# An antibody Fv against Arabidopsis At1g05835

The binder covered a surface of strands and adjoining loops on At1g05835, an uncharacterized protein from Arabidopsis thaliana. Prolines and methionines made up much of this patch, with polar and charged residues alongside.

Target sequence: AICEGKSSEPAVRQTQVKWREGKKFRVEVMNKCPMCPIINLRLKCQGFPQSLVDPTFLRVLSSSAGNCVVNDGLPLSPMQTLSFNYSNTHQFALRPLSWSFQCE

Starting Fv: VH: EVQLVQSGAEVKKPGESLKISCKGSGYTFTSYWIGWVRQMPGKGLEWMGDIIPRISYTTYSEKFKVQVTISADKSISTAYLQWSSLKASDTAMYYCARINYRDGDNYILAFDYWGQGTLVTVSS VL: DIVMTQTPLSLSVTPGQPASISCRSSQSFENSFGNTYLHWYLQKPGQSPQLLIYKISNRASGVPDRFSGSGSGTDFTLKISRVEAEDVGVYYCSQFYNRLWTFGQGTKVEIK

Modelled complex:
Amino acid sequence: AICEGKSSEPAVRQTQVKWREGKKFRVEVMNKCPMCPIINLRLKCQGFPQSLVDPTFLRVLSSSAGNCVVNDGLPLSPMQTLSFNYSNTHQFALRPLSWSFQCE
Amino acid sequence: EVQLVQSGAEVKKPGESLKISCKGSGYTFTSYWIGWVRQMPGKGLEWMGDIIPRISYTTYSEKFKVQVTISADKSISTAYLQWSSLKASDTAMYYCARINYRDGDNYILAFDYWGQGTLVTVSS
Amino acid sequence: DIVMTQTPLSLSVTPGQPASISCRSSQSFENSFGNTYLHWYLQKPGQSPQLLIYKISNRASGVPDRFSGSGSGTDFTLKISRVEAEDVGVYYCSQFYNRLWTFGQGTKVEIK
Repeated sequence: AICEGKSSEPAVRQTQVKWREGKKFRVEVMNKCPMCPIINLRLKCQGFPQSLVDPTFLRVLSSSAGNCVVNDGLPLSPMQTLSFNYSNTHQFALRPLSWSFQCE
Repeated sequence: EVQLVQSGAEVKKPGESLKISCKGSGYTFTSYWIGWVRQMPGKGLEWMGDIIPRISYTTYSEKFKVQVTISADKSISTAYLQWSSLKASDTAMYYCARINYRDGDNYILAFDYWGQGTLVTVSS
Repeated sequence: DIVMTQTPLSLSVTPGQPASISCRSSQSFENSFGNTYLHWYLQKPGQSPQLLIYKISNRASGVPDRFSGSGSGTDFTLKISRVEAEDVGVYYCSQFYNRLWTFGQGTKVEIK
């Protein structure tokens, strides 16, 4: 079935972007499903503070439990990437936690 | 053999509506995307938008999103491009092309087969 | 939007000689799982475009091995090791990133 395998797990990539004062990280969250929007996407985000990111990109539900909502749970299109930046002295681990595909 | 057959050339006046078609055969239509590409006379290629026929999901180039409508009828393996009110500046060749994403975990996302084109001439 | 710039815009080549076409992007477009969707198309005179090279260096089915693609980051190159008469036409690079496609402006290749 479409997008039921491990290869359809959303991708999360972070890259360090050189910036004049301190460290800046670009986060890319991608719906790898070519056929279905992804909804209710959550990331494991242990220790990530809300102050580092606009909540419309990533909303911290529980920093201690490491539960963050991407795009307020709203759909990301097939093969769409959502990008945002944060500045911090170290990079936070961000990994997919849970999601659903709207294949209809 | 994979084929995309487009509807024939059109000669229209400004203000008229138009719907052109692209029929896919030789493959499973709902397993691919269909893109629309404009080529103005003597100019290069411009992506207009695409559709995922399986779920009727469309994406438009910002330039074209208020000017055209992309749709598909998967029961007859056909994609459409339509204008509600043509302008002389819409005179161009319009191609449909299949977007190939198949390769297991390695998506290609290229226009692998192209229709023959539909020439649209809009003149007053 | 990512802008794709091709050089040269026009190229006259003696049959049997090599040709090289450059395509540069305004920014990197490697996606979140490491793929760069940089493709090359050929539009022969009076014909629809056809896919030549996908994902930088992979030849499409039926494309002769005299065509090769290379590059990384923002700089990409299509090479034709020995140009033949059937290779005339306009070559386009294209990219896909985040649901959007853009094409280069095209490079017209003619035989001298």

All structures and outcomes described here reflect a model's prediction of the interface, and none was measured in a laboratory. Numbering is sequential along each chain. Binder residues are marked VH or VL, and unmarked residues belong to the target. Each mutant was built from and compared with the reference, the best design up to that point.

## CDR-H3 and the surrounding loops

VH D105T replaced a CDR-H3 aspartate that had no stable contact with the target. The mutant was predicted to bind more loosely than the starting design, which remained the reference. The threonine could not be placed with confidence, and the contacts did not explain the loss.

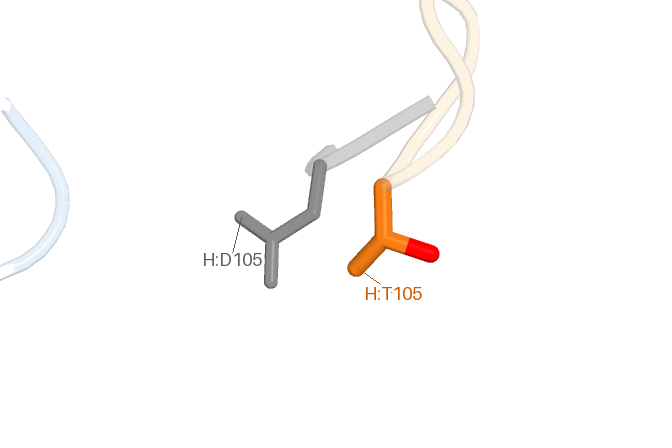
VH D105T is shown with the old binder laid onto the new pose, the old side chain gray and the new one orange; target residues, blue in the close-ups, were too distant to draw. Throughout, dashed lines are the polar contacts of just the one model drawn; the description keeps to bonds found in a majority of the models.

The next mutant combined VH W33M, VL E30L and VL R99G. VH Trp33 had lain against Pro34 and Met79 and hydrogen-bonded to the Pro34 backbone, while VL Glu30 formed a salt bridge with Arg13. VL Arg99 had touched Ser77, Met79 and Gln80 and hydrogen-bonded to the Pro78 backbone. Binding was expected to stay about the same, and the set was dropped. VH Met33 and VL Gly99 only grazed the target, and VL Leu30 made a backbone hydrogen bond to Arg13. New contacts elsewhere, including a salt bridge from VH Arg54 to Glu104, may have compensated.

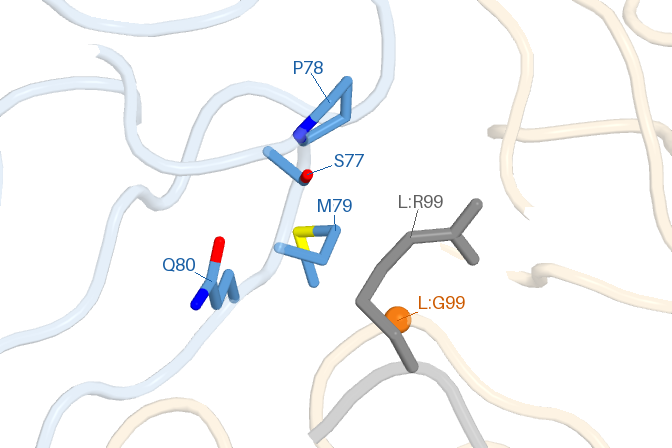
VL R99G is shown with target Ser77, Pro78, Met79 and Gln80.

VL F33Y added a hydroxyl to a CDR-L1 ring that rested on Ala11, Met30 and Lys32. The modelled interaction was essentially unaffected, and the reference stood. The tyrosine kept only Lys32, a loss perhaps offset by a new hydrogen bond from VH Asp103 to Ser8.

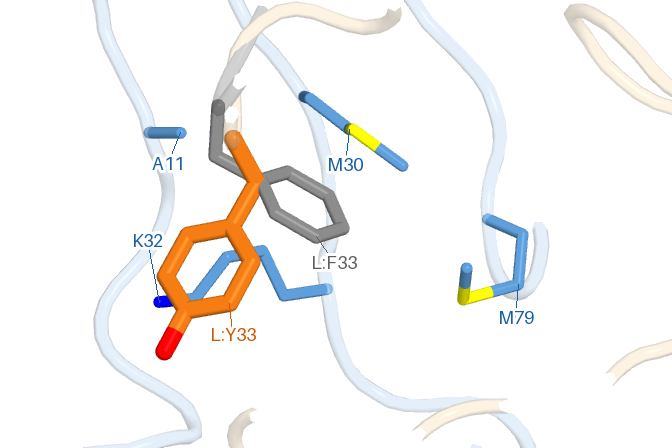
VL F33Y appears beside target Ala11, Met30, Lys32 and Met79.

VH W33K, VL E30V and VL R99G together replaced the tryptophan on Pro34 and Met79, the glutamate paired with Arg13 and the arginine along Ser77 to Gln80. Predicted binding was on par with the reference, and none was kept. VH Lys33 and VL Gly99 made only glancing contact, and VL Val30 made none that lasted. The salt bridge between VH Arg54 and Glu104 appeared again, possibly balancing the losses.

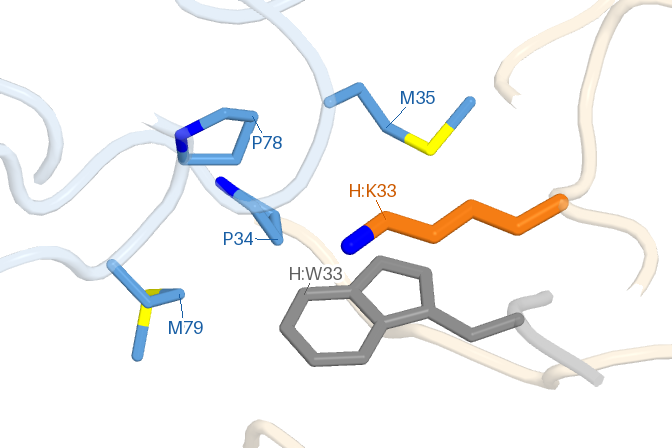
VH W33K is shown with target Pro34, Met35, Pro78 and Met79.

VH L109F changed a CDR-H3 leucine in contact with Met79. The mutation was expected to strengthen binding and was carried forward. The phenylalanine met the same methionine, and VL Glu30 gained a backbone hydrogen bond to Arg13. An aromatic face probably suited the polarizable sulfur of Met79 better than the smaller leucine had.

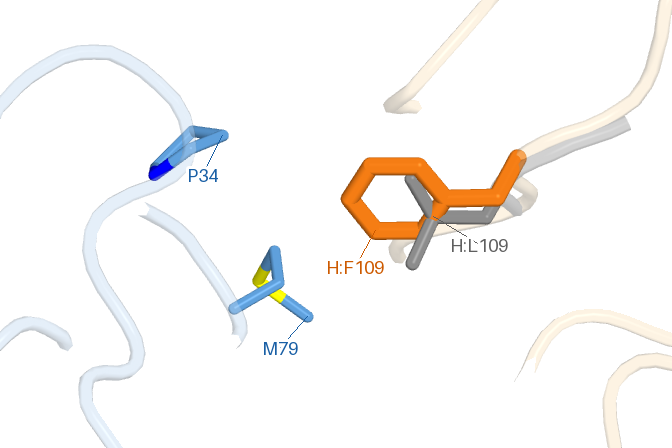
VH L109F appears beside target Pro34 and Met79.

## The first and second CDRs

VH S31I, VL E30D and VL N31Q were introduced together. VH Ser31 had brushed Met35, both VL residues had made backbone hydrogen bonds to Arg13, and VL Asn31 had also touched Met30. Interaction was predicted to be favoured, and this mutant became the reference. VL Asp30 formed a salt bridge with Arg13, VH Ile31 still only brushed Met35, and VL Gln31 had no stable partner. VL Phe33 exchanged Lys32 for Ala11, Val12 and Arg13. A better fit of CDR-L1 on that strand was plausible, but no single mutation could be credited.

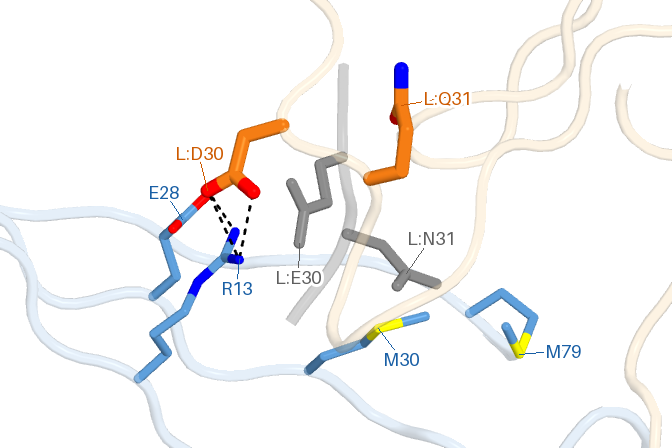
VL N31Q and VL E30D are shown with target Arg13, Glu28, Met30 and Met79.

VH Y57F removed the hydroxyl from a CDR-H2 tyrosine that lay against Pro37, Ser77 and Pro78 and hydrogen-bonded to Ser77. Computed binding was looser, so the tyrosine stayed. The phenylalanine touched only Ser77, without the hydrogen bond. The hydroxyl had probably helped hold the ring against the prolines.

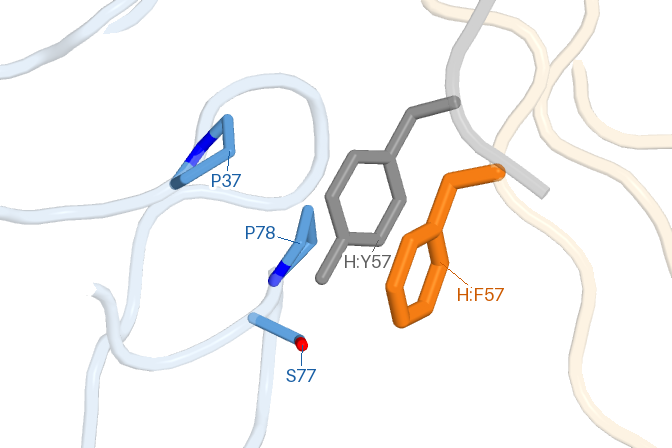
VH Y57F appears with target Pro37, Ser77 and Pro78.

VL D30E lengthened the acidic side chain paired with Arg13, restoring the starting residue. It was expected to leave binding about unchanged and was not adopted. The glutamate made only slight contact with Arg13, while VL Ser32 gained a hydrogen bond to Glu28. The salt bridge therefore seemed replaceable.

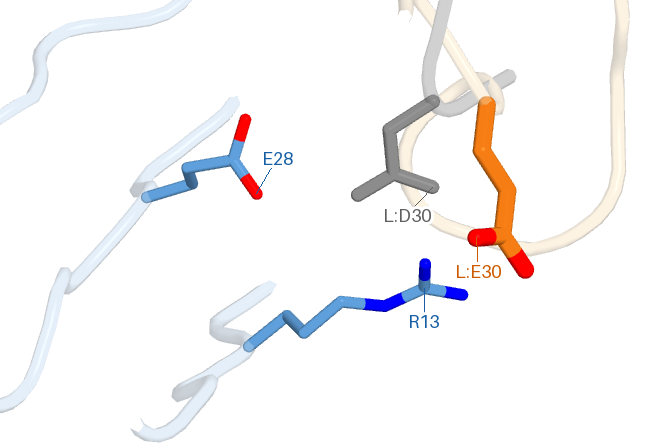
VL D30E is shown beside target Arg13 and Glu28.

VH I31D, VH D105E and VL D30E altered, respectively, a residue skimming Met35, one without a stable target contact and the partner of Arg13. The predicted interaction was largely unaffected, and the reference was retained. VH Asp31 and VL Glu30 scarcely reached the target, and VH Glu105 remained unengaged, consistent with peripheral roles. Unlike the earlier threonine, glutamate preserved the charge at VH position 105, which may have mattered.

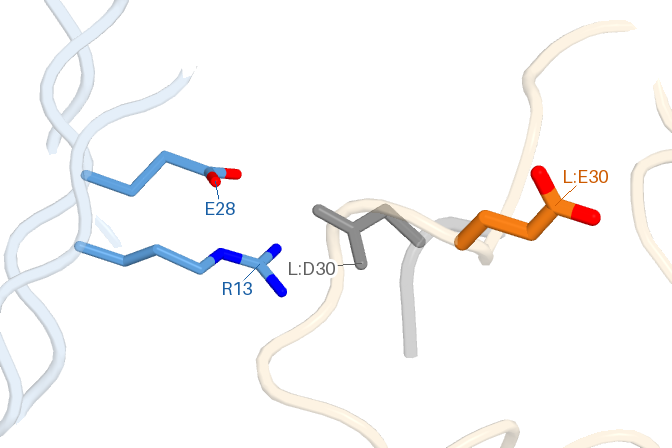
The VL D30E mutation of this mutant appears with target Arg13 and Glu28.

VH I31M placed a longer, flexible side chain where isoleucine had grazed Met35. Modelled binding matched that of the reference, which was kept. The methionine was just as marginal a partner for Met35, suggesting that this CDR-H1 position lay too far out to contribute much.

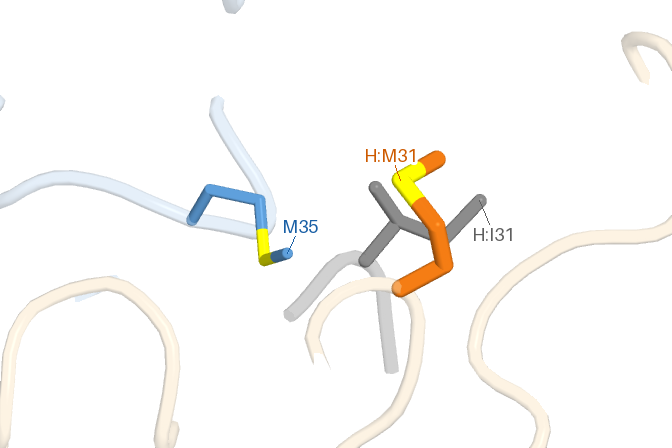
VH I31M is shown next to target Met35.

VH I55R put a charged residue in place of a CDR-H2 isoleucine resting on Cys103. The mutation was expected to weaken binding and was discarded. The arginine kept that contact and hydrogen-bonded to the backbones of Gln102 and Cys103, but VH Tyr57 lost its packing and hydrogen bond with Ser77. As with VH Y57F, disturbing this tyrosine's contacts may have cost more than the new bonds returned.

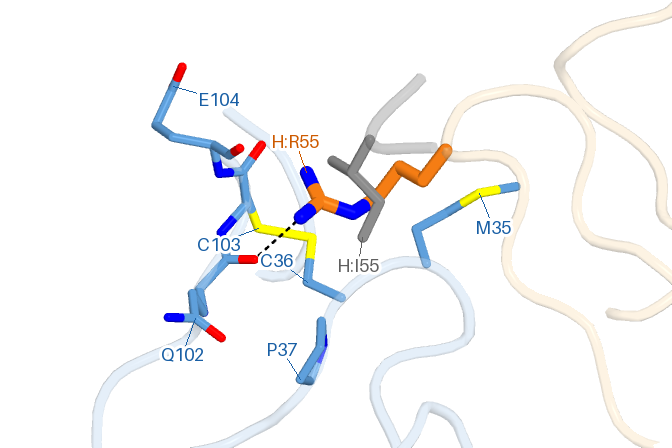
VH I55R appears among target Met35, Cys36, Pro37, Gln102, Cys103 and Glu104.

## The Ser77 to Thr81 segment and its neighbours

VL R99I replaced a CDR-L3 arginine whose contact in the current reference was a hydrogen bond to the Pro78 backbone. Interaction was predicted to be strongly favoured, and the mutant became the reference. The isoleucine settled against Ser77 and Gln80, and the adjacent VL Asn98 gained contact with Thr81. A compact, branched side chain probably fitted here without the cost of burying a charge. Glycine, tried only in combinations, had also removed the charge but offered little packing surface.

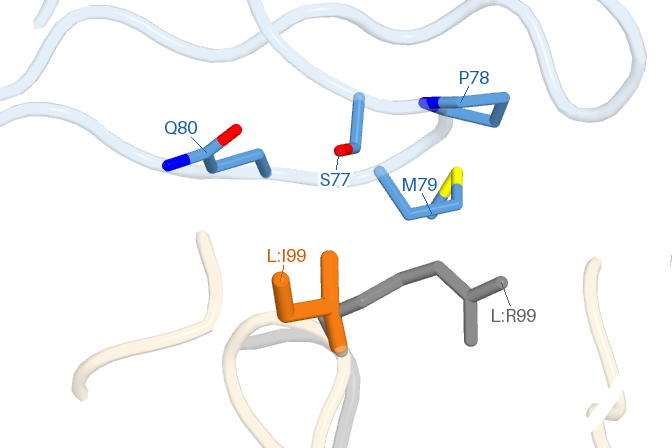
VL R99I is shown with target Ser77, Pro78, Met79 and Gln80.

VH Y57M, VH Y101S and VL Q31N were combined next. VH Tyr57 had contacted Pro37, Ser77 and Pro78, with its hydrogen bond to Ser77; VH Tyr101 had covered Pro34 and Met35; and VL Gln31 had no stable partner. Predicted binding was far looser, and the set was rejected. VH Met57 lost Pro37 and the hydrogen bond, VH Ser101 hardly reached Pro34 and Met35, and VL Asn31 brushed Met30. Removing both aromatic rings was the likely cause, though their shares could not be separated.

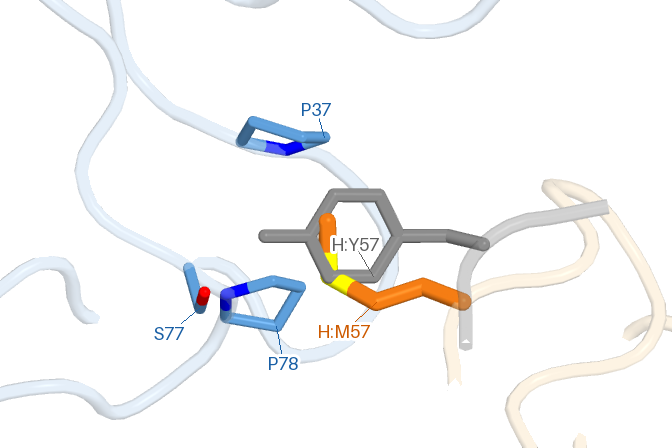
VH Y57M appears beside target Pro37, Ser77 and Pro78.

## The Pro34 loop and the adjoining strands

Another mutant carried VH R54V, VH R102N and VL F33W. VH Arg54 had lain against Ile2 and Met35, VH Arg102 had grazed Pro34, and VL Phe33 had covered Ala11, Val12, Arg13, Glu28 and Met30. Binding was expected to change little, and the reference stood. VL Trp33 kept those strand contacts and added a hydrogen bond to Thr81, whereas VH Val54 only skimmed Met35 and VH Asn102 had no lasting contact. Gains and losses may have cancelled.

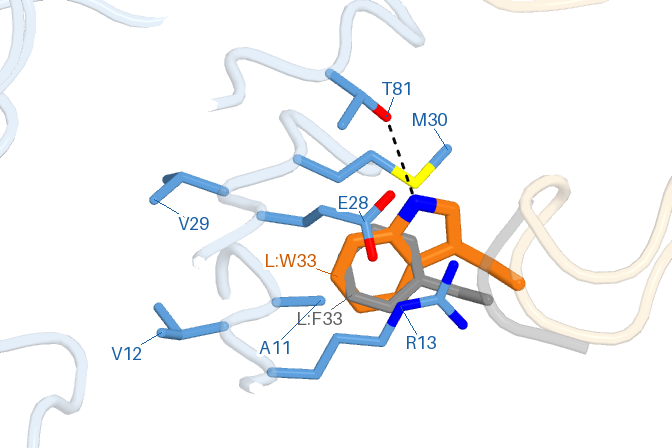
VL F33W is shown with target Ala11 to Arg13, Glu28 to Met30, and Thr81.

VH I52V shortened a CDR-H2 side chain touching Met35 and Pro78. The computed interaction was about the same, and isoleucine was retained. The valine kept Met35 but lost Pro78, while VH Ile55 shifted onto Met35 and Cys36. The loop apparently accommodated the smaller residue by repacking.

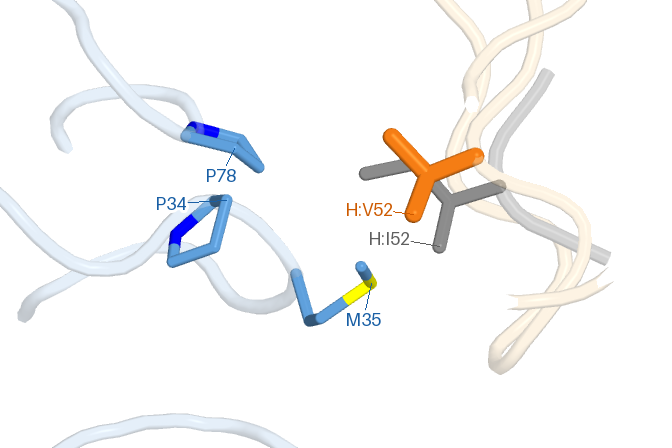
VH I52V appears with target Pro34, Met35 and Pro78.

VH Y101S, VH F109N and VL Q31D replaced the tyrosine on Pro34 and Met35, the phenylalanine on Met79 and an unengaged glutamine. The mutant was predicted to bind far more loosely and was not kept. VH Ser101, VH Asn109 and VL Asp31 made only faint contact with Pro34, Met79 and Met30, respectively. Small polar residues in CDR-H3 probably left the nonpolar patch poorly covered. Both mutants containing VH Y101S fared much worse, although that mutation was never tested alone.

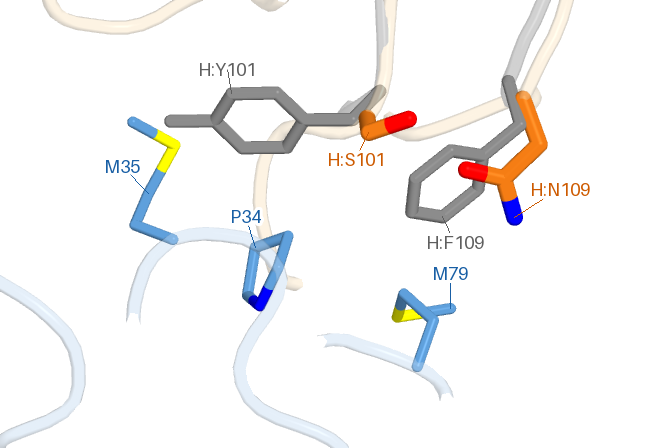
VH Y101S and VH F109N are shown with target Pro34, Met35 and Met79.

## The whole interface

The best design was the reference established by VL R99I, which also carried VH S31I, VH L109F, VL E30D and VL N31Q. It was predicted to bind far better than the starting Fv, and its interface was modelled with confidence.

Final Fv: VH: EVQLVQSGAEVKKPGESLKISCKGSGYTFTIYWIGWVRQMPGKGLEWMGDIIPRISYTTYSEKFKVQVTISADKSISTAYLQWSSLKASDTAMYYCARINYRDGDNYIFAFDYWGQGTLVTVSS VL: DIVMTQTPLSLSVTPGQPASISCRSSQSFDQSFGNTYLHWYLQKPGQSPQLLIYKISNRASGVPDRFSGSGSGTDFTLKISRVEAEDVGVYYCSQFYNILWTFGQGTKVEIK

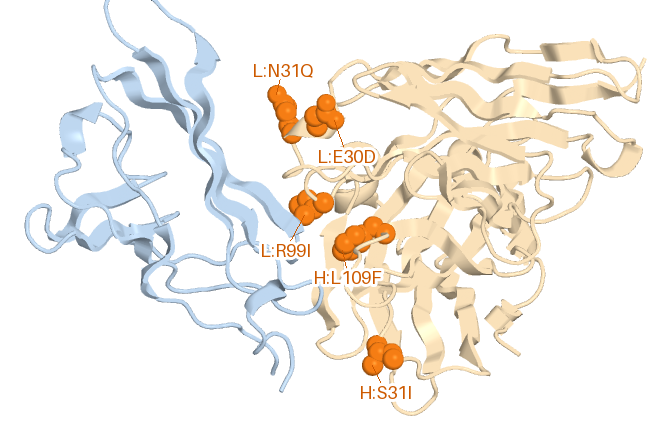
The final complex is shown with the target pale blue, the binder pale orange and the side chains that differ from the start as orange spheres.

The predictions favoured aromatic and aliphatic coverage of the target's prolines and methionines and the surface beside them. Single mutations gave the clearest support to isoleucine at VL 99 against Ser77 and Gln80, phenylalanine at VH 109 on Met79, and tyrosine at VH 57, which joined proline packing to a hydrogen bond with Ser77. Combined mutations suggested keeping tyrosine at VH 101 over Pro34 and Met35. VL Phe33 covered the strands at a position that tolerated other aromatics. VH Tyr107 and VL Phe96 on Met79, and VL Asn98 at Thr81, also formed part of the interface but were never varied.

VH 31 and VL 30 accepted several side chains, VH 52 accepted valine, and VH Trp33 and VH Arg54 were replaceable in the combinations tried. The predictions argued against removing the VH Tyr57 hydroxyl, against arginine at VH 55 or threonine at VH 105, and against exchanging the aromatics at VH 101 and VH 109 for small polar residues. Added hydrogen bonds and salt bridges did not reliably improve predicted binding, and the clearest gains came with nonpolar side chains set against the segment from Ser77 to Gln80.